A minibinder for the toxin RelE

A lone tryptophan sits on a strand near the start of our target, the addiction module toxin RelE from Pseudomonadota. That strand and the neighbouring helices form the site for a 64-residue minibinder, built from two helices and a connecting loop. All the structures and outcomes we discuss are model predictions, so experiments might tell a different story.

Here is the target: MAEISWSIQASLQLAAIVDYIELFDPDAARRLGERLIDVAESLRQFPDRGRPISHGRREMVTVRPYILRYEHHGDTVLILGIRHATQLSDD

And here is the starting binder: NFSPRAQEIIREFQEVLGKFRNAGETSKELMYEFVSKLARIKRKEEEEGDPALKERLEEIAAAN

A model of the two together, with the target as the first chain:
Amino acid sequence: MAEISWSIQASLQLAAIVDYIELFDPDAARRLGERLIDVAESLRQFPDRGRPISHGRREMVTVRPYILRYEHHGDTVLILGIRHATQLSDD
Amino acid sequence: NFSPRAQEIIREFQEVLGKFRNAGETSKELMYEFVSKLARIKRKEEEEGDPALKERLEEIAAAN
């Protein structure tokens, strides 16, 4: 199984998504955060499930409309970011 | 200057970001801990009601 590391940038982006939803519904924000993390955990077993976007980098839809961007090299997955689908991707 | 409670909130925030910054492999449990601690810090910041504290936390986040 692959090892997963979350970059600080991706971690702060996750927190920002959760903080935004918390303004409207704190319980929903918590559940969304947990679901986003749980979907990312699948990359331990299925590190290539995301679509390729550049050398070694991949994207996958987690919980619509959030998209996870990551690298897979060897036995390691590095989570690079998480964004809303309407935002421009930084390679 | 910030109240003693606001100073503690700032310290807690820096500790959480520091722990996460230095983690290698990121476990699911560490991610749950991060989200949970950030929510608690946000609630404390809102209870304090100091706009300068909010701005300070945003500055700290941007520096990471």

The tryptophan is target W6, and binder F20, T26 and M31 gather around it. We compare each design with the parent, meaning the best design so far. Mutations are always in the binder, and they carry forward only when a design comes out ahead.

We begin with F20D, which is predicted to weaken binding greatly. In the parent, F20 on the first helix rests against target W6, I8 and S11. With aspartate there, the binder has no reliable placement, plausibly because a small charged group suits this largely nonpolar patch poorly.

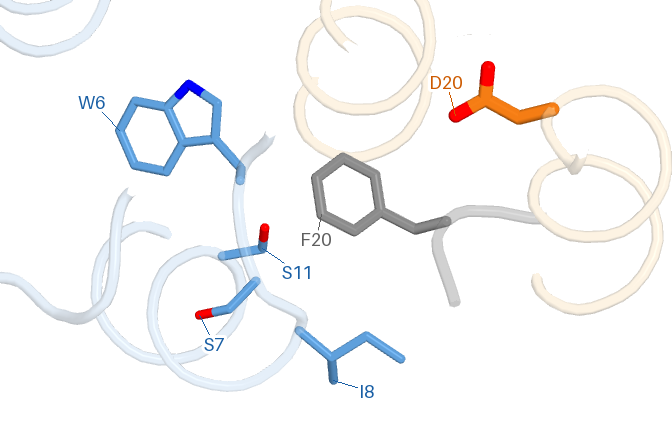
F20D is laid onto the parent's pose near target W6, I8 and S11, with the old side chain gray, the new one orange and target residues blue. Here and below, any dashes link polar atoms that lie close in one sampled model; the description keeps to bonds found in a majority of the models.

Next door, R21W leaves predicted affinity about the same. The arginine lies against target I8, whereas the tryptophan finds no lasting partner, and binder F20 picks up target S7. The arginine's contact appears dispensable.

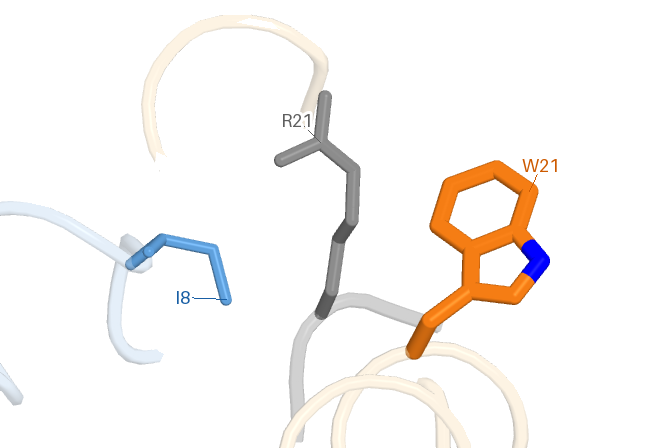
R21W is shown beside target I8.

E25M/T26Y/L38Y/N64K comes out behind in the prediction. In the parent's loop, E25 forms a salt bridge with target R44, and T26 pairs its backbone with that of target I4. Both links disappear as the binder adopts a different pose, with Y26 hydrogen bonding to target E41. Binder Y38 touches target L12 and A15, while K64 has no stable contact. Losing the loop's hold on the strand is a likely cost, though we cannot separate the mutations.

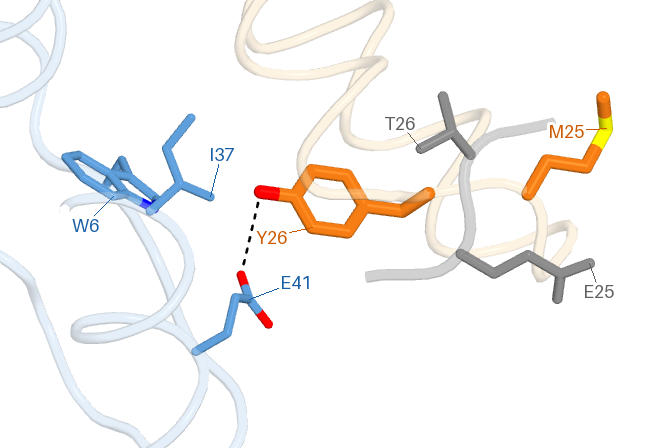
T26Y and E25M appear with target W6, I37 and E41, the old binder laid onto the new pose.

With F20S, predicted affinity decreases sharply. The ring that meets target W6, I8 and S11 is gone, and again the binder cannot be placed with confidence. Serine is neutral, so the shared problem with aspartate is probably the loss of hydrophobic bulk.

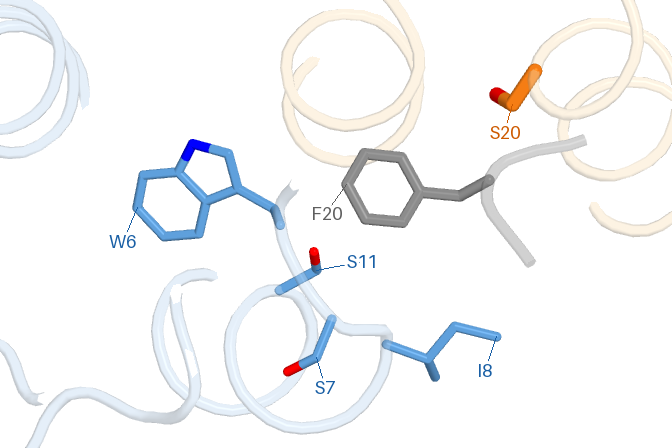
F20S is laid onto the parent's pose beside target W6, I8 and S11.

F34E comes out roughly level in the prediction. On the second helix, F34 covers target S11 and A15, while the glutamate makes no consistent contact. The pose shifts: binder E25 and T26 lose their links to target R44 and I4, but the backbones of binder F20 and A23 gain hydrogen bonds to target W6 and R44. These exchanges may offset one another.

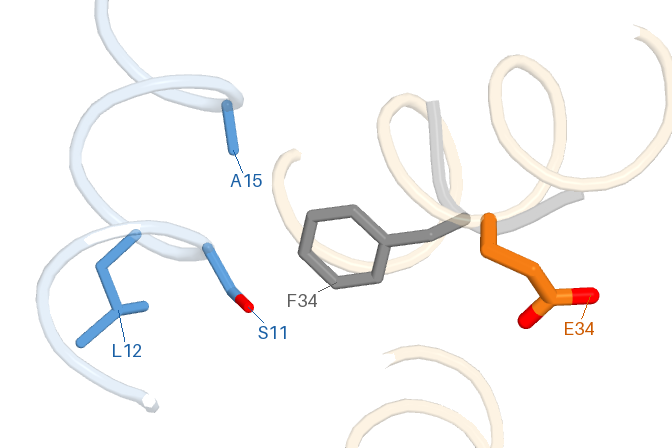
F34E is shown with target S11, L12 and A15.

E46R is predicted to stabilize the complex greatly. The glutamate, farther along the second helix, has no regular partner, but arginine forms a salt bridge with target D19. A long, positive side chain seems well suited to reaching this acid. Nearby packing adjusts too, with binder V35 meeting target A15 and binder A39 meeting target V18. This design becomes the parent.

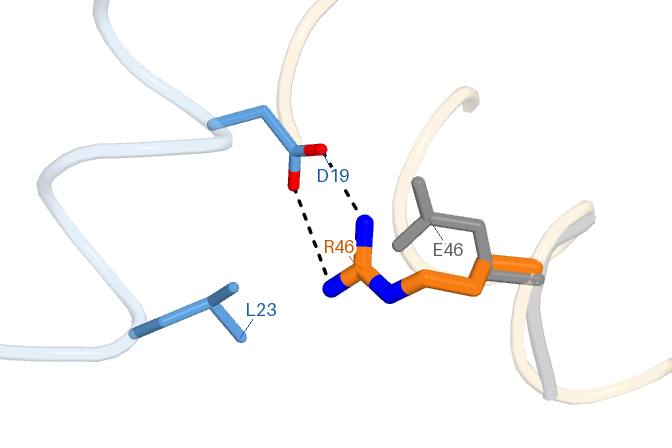
E46R appears with target D19 and L23, the old binder laid onto the new pose.

E25K/S27Y/R46V/N64W falls far behind in the prediction. The parent's E25 and R46 form salt bridges with target R44 and D19, while its S27 and N64 only graze the target. No trustworthy pose emerges for the variant. Neither lysine at 25 nor valine at 46 could keep those bridges, which may explain the drop, but no single mutation can take the blame.

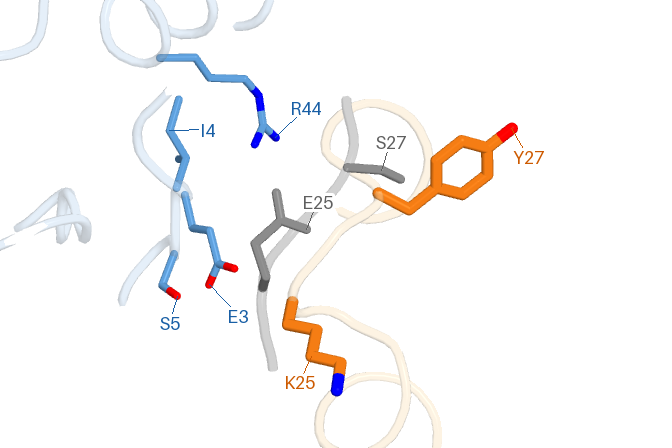
E25K and S27Y are laid onto the parent's pose near target E3, I4, S5 and R44.

M31P is predicted to destabilize the complex. Methionine nestles against target W6 and I37, and proline holds neither. Binder L30 takes up those contacts, but the loop loses its salt bridge to target R44 and its backbone pairing with target I4. Proline lacks both methionine's reach and a backbone amide hydrogen, so it may also distort this end of the second helix.

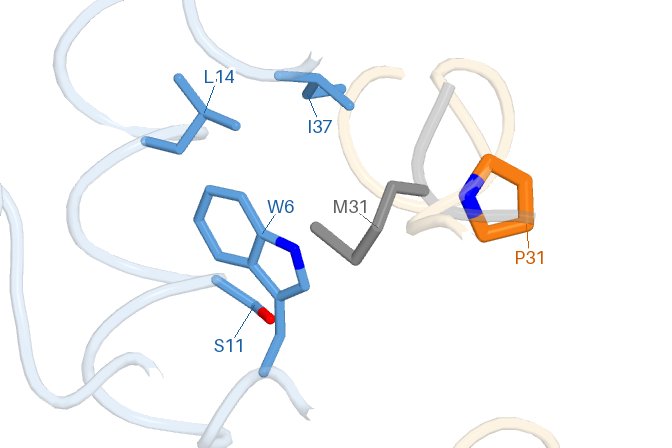
M31P is shown among target W6, S11, L14 and I37.

Predicted affinity increases with Y32R/L38G. Binder Y32 lies against target E34 and I37 and hydrogen bonds to D38; the arginine instead forms a salt bridge with E34. Glycine at 38 gives up most of leucine's packing along target S11, L12 and A15, while binder K28 regains a salt bridge with target D38. Better charge pairing along this acidic helix may outweigh the lost packing. Both mutations carry forward.

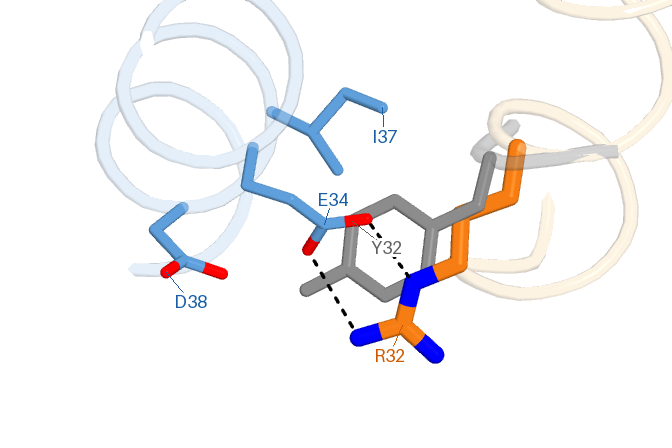
Y32R is shown with target E34, I37 and D38.

K42F is predicted to strengthen binding. The lysine, on the second helix, already leans on target A16 and D19, and phenylalanine keeps those contacts while extending to A15. Alanines leave a low, nonpolar surface on a helix, which a flat ring probably covers better than a flexible, charged chain. F42 joins the parent.

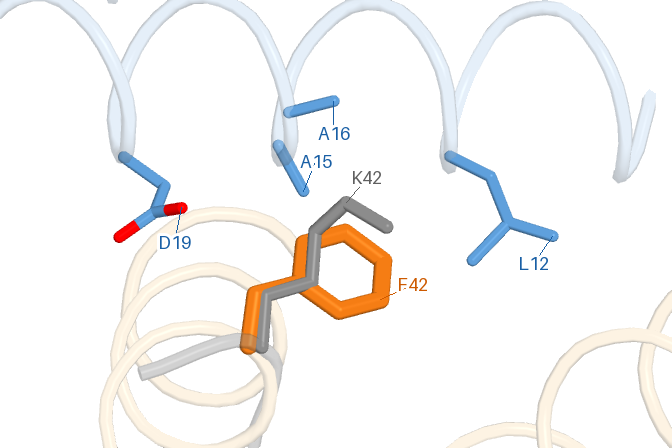
K42F appears beside target L12, A15, A16 and D19.

F20I/E25D/G38L/A39G comes out ahead in the prediction. Binder I20 keeps target I8 and S11 but lets go of W6. The shorter acid, D25, retains the salt bridge to target R44 and adds a hydrogen bond to the backbone of target I4, although it remains near the like-charged E3. Beside it, the backbone of binder G24 now bonds to target S5.

On the second helix, the restored L38 covers target L12 and A15, G39 loses alanine's contact with target V18, and M31 reaches target L14. The gain could come from the loop, the helix packing or both, and the whole set passes into the parent.

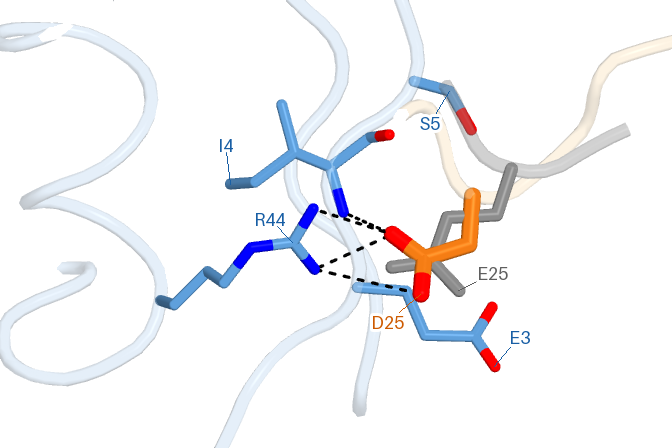
E25D is shown with target E3, I4, S5 and R44.

T26L/M31W is predicted to weaken binding substantially. Leucine preserves threonine's backbone hydrogen bonds to target I4 and R44, and tryptophan still meets target W6, L14 and I37, losing only S11. Such similar contacts do not explain so large a drop, though crowding by the rigid ring is one possibility.

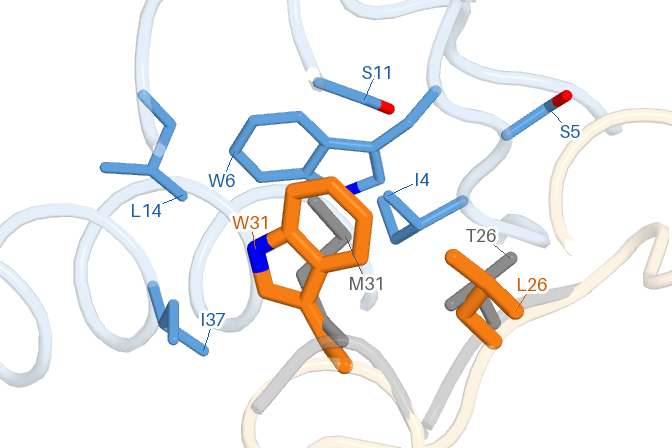
M31W and T26L appear among target I4, W6, S11, L14 and I37.

K28A makes little difference to predicted affinity. The lysine's salt bridge to target D38 and its contact with I37 vanish, while alanine stays against target E41 and bonds to it through the backbone. Binder R32 also trades its bridge to target E34 for packing against I37. Apparently neither bridge is essential here.

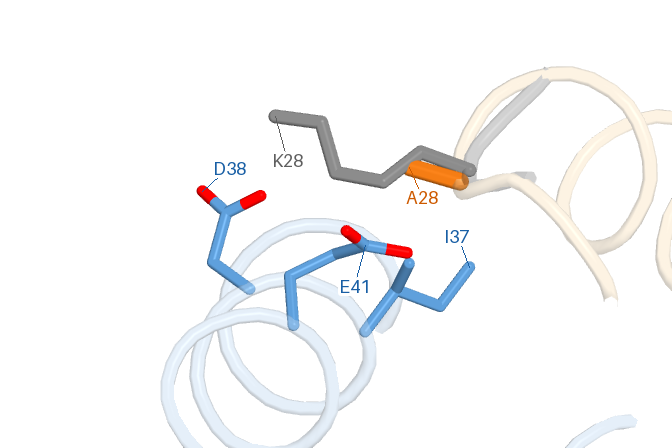
K28A is shown beside target I37, D38 and E41.

For I20L/M31W, predicted affinity decreases steeply. Both new side chains touch the same target residues as the old ones, but binder L17, G24 and T26 lose contacts with target I8, S5 and W6, respectively. Both designs containing W31 fare very poorly, which suggests that its bulk is hard to accommodate, although neither tests it alone.

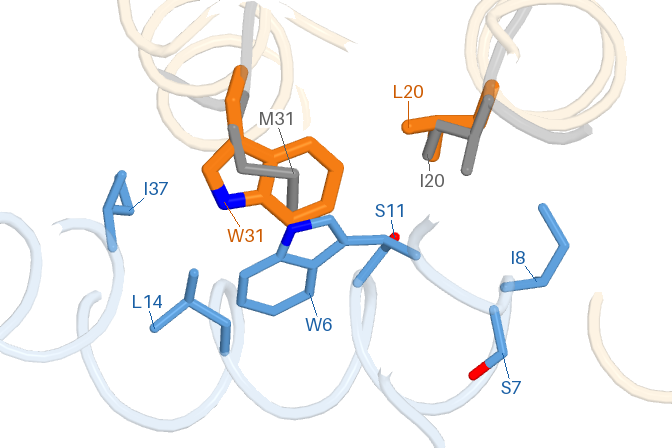
M31W and I20L appear with target W6, I8, S11, L14 and I37.

R46D comes out about even with the parent in the prediction. Aspartate loses the salt bridge to target D19, but binder R43, about a helical turn away, takes it over. That may be why reversing the charge costs so little: D19 still has an arginine partner.

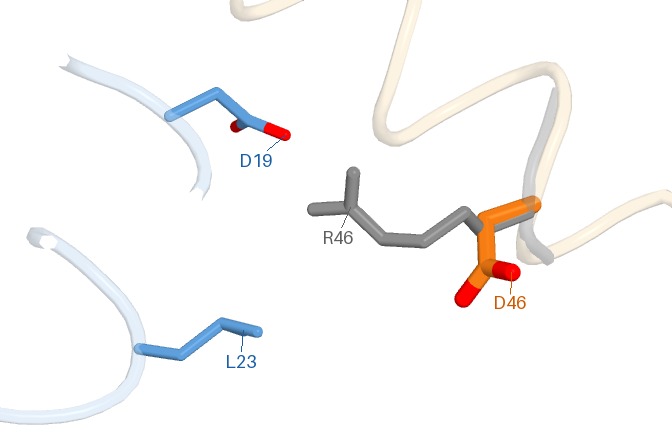
R46D is shown near target D19 and L23.

I20L/R21V/D25A/L38F is predicted to destabilize the complex. Binder L20 and F38 keep their predecessors' partners, and V21 settles against target I8. Alanine at 25 removes the like-charge pairing with target E3, but also the salt bridge to R44 and the hydrogen bond to I4. Those lost polar links are a reasonable suspect, though the other mutations may contribute.

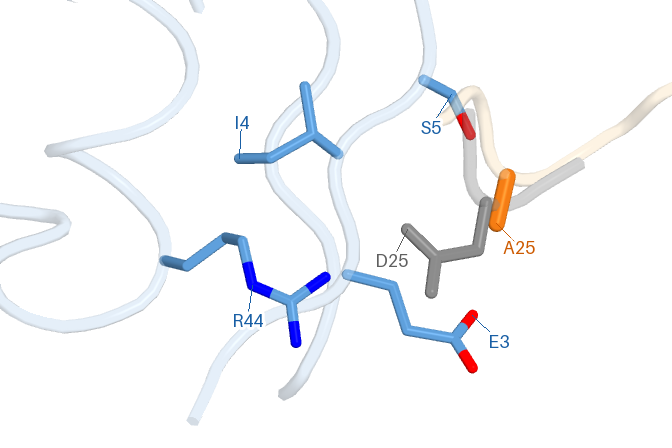
D25A appears with target E3, I4, S5 and R44.

With R21K, predicted affinity is essentially unchanged. Arginine and lysine each just brush target I8, as we might expect at the rim of an interface.

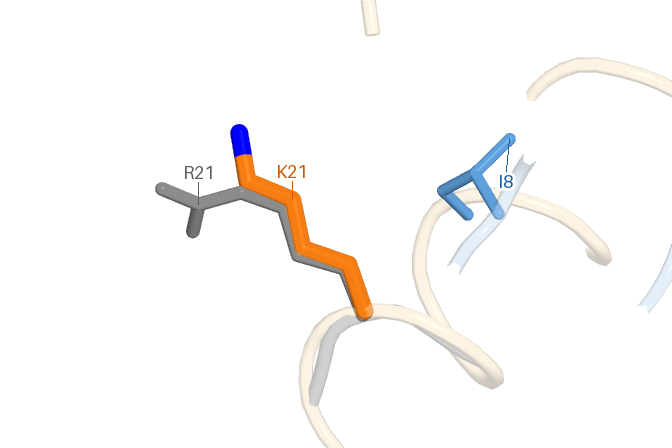
R21K is shown next to target I8.

The best design overall therefore carries F20I/E25D/Y32R/A39G/K42F/E46R, with leucine back at position 38. It comes out far ahead of the start in the prediction, and its interface is modelled with confidence.

Here is its sequence: NFSPRAQEIIREFQEVLGKIRNAGDTSKELMREFVSKLGRIFRKEREEGDPALKERLEEIAAAN

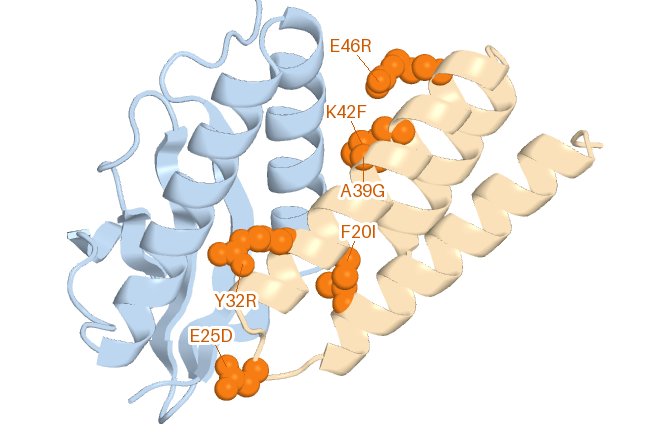
The whole final complex shows the target in pale blue and the binder in pale orange, with side chains that differ from the start as orange spheres.

So what does this target want? At the centre, the predictions favor a substantial hydrophobic side chain at binder position 20, isoleucine or phenylalanine, against target I8 and S11, and a flexible methionine at 31 against target W6, L14 and I37. Binder V35, L38 and an aromatic ring at 42 extend that cover around target A15.

At the edges, they favor a loop that pairs the backbone of binder T26 with target I4, an acid at 25 for target R44, and an arginine within reach of target D19, from position 46 or 43. Arginine at 32 suits the acidic helix, though its salt bridge seems optional, and binder positions 21, 28 and 34 tolerate the mutations we have seen. The predictions argue against small polar residues at 20, proline and probably tryptophan at 31, and combinations that strip the loop of its polar links to the target.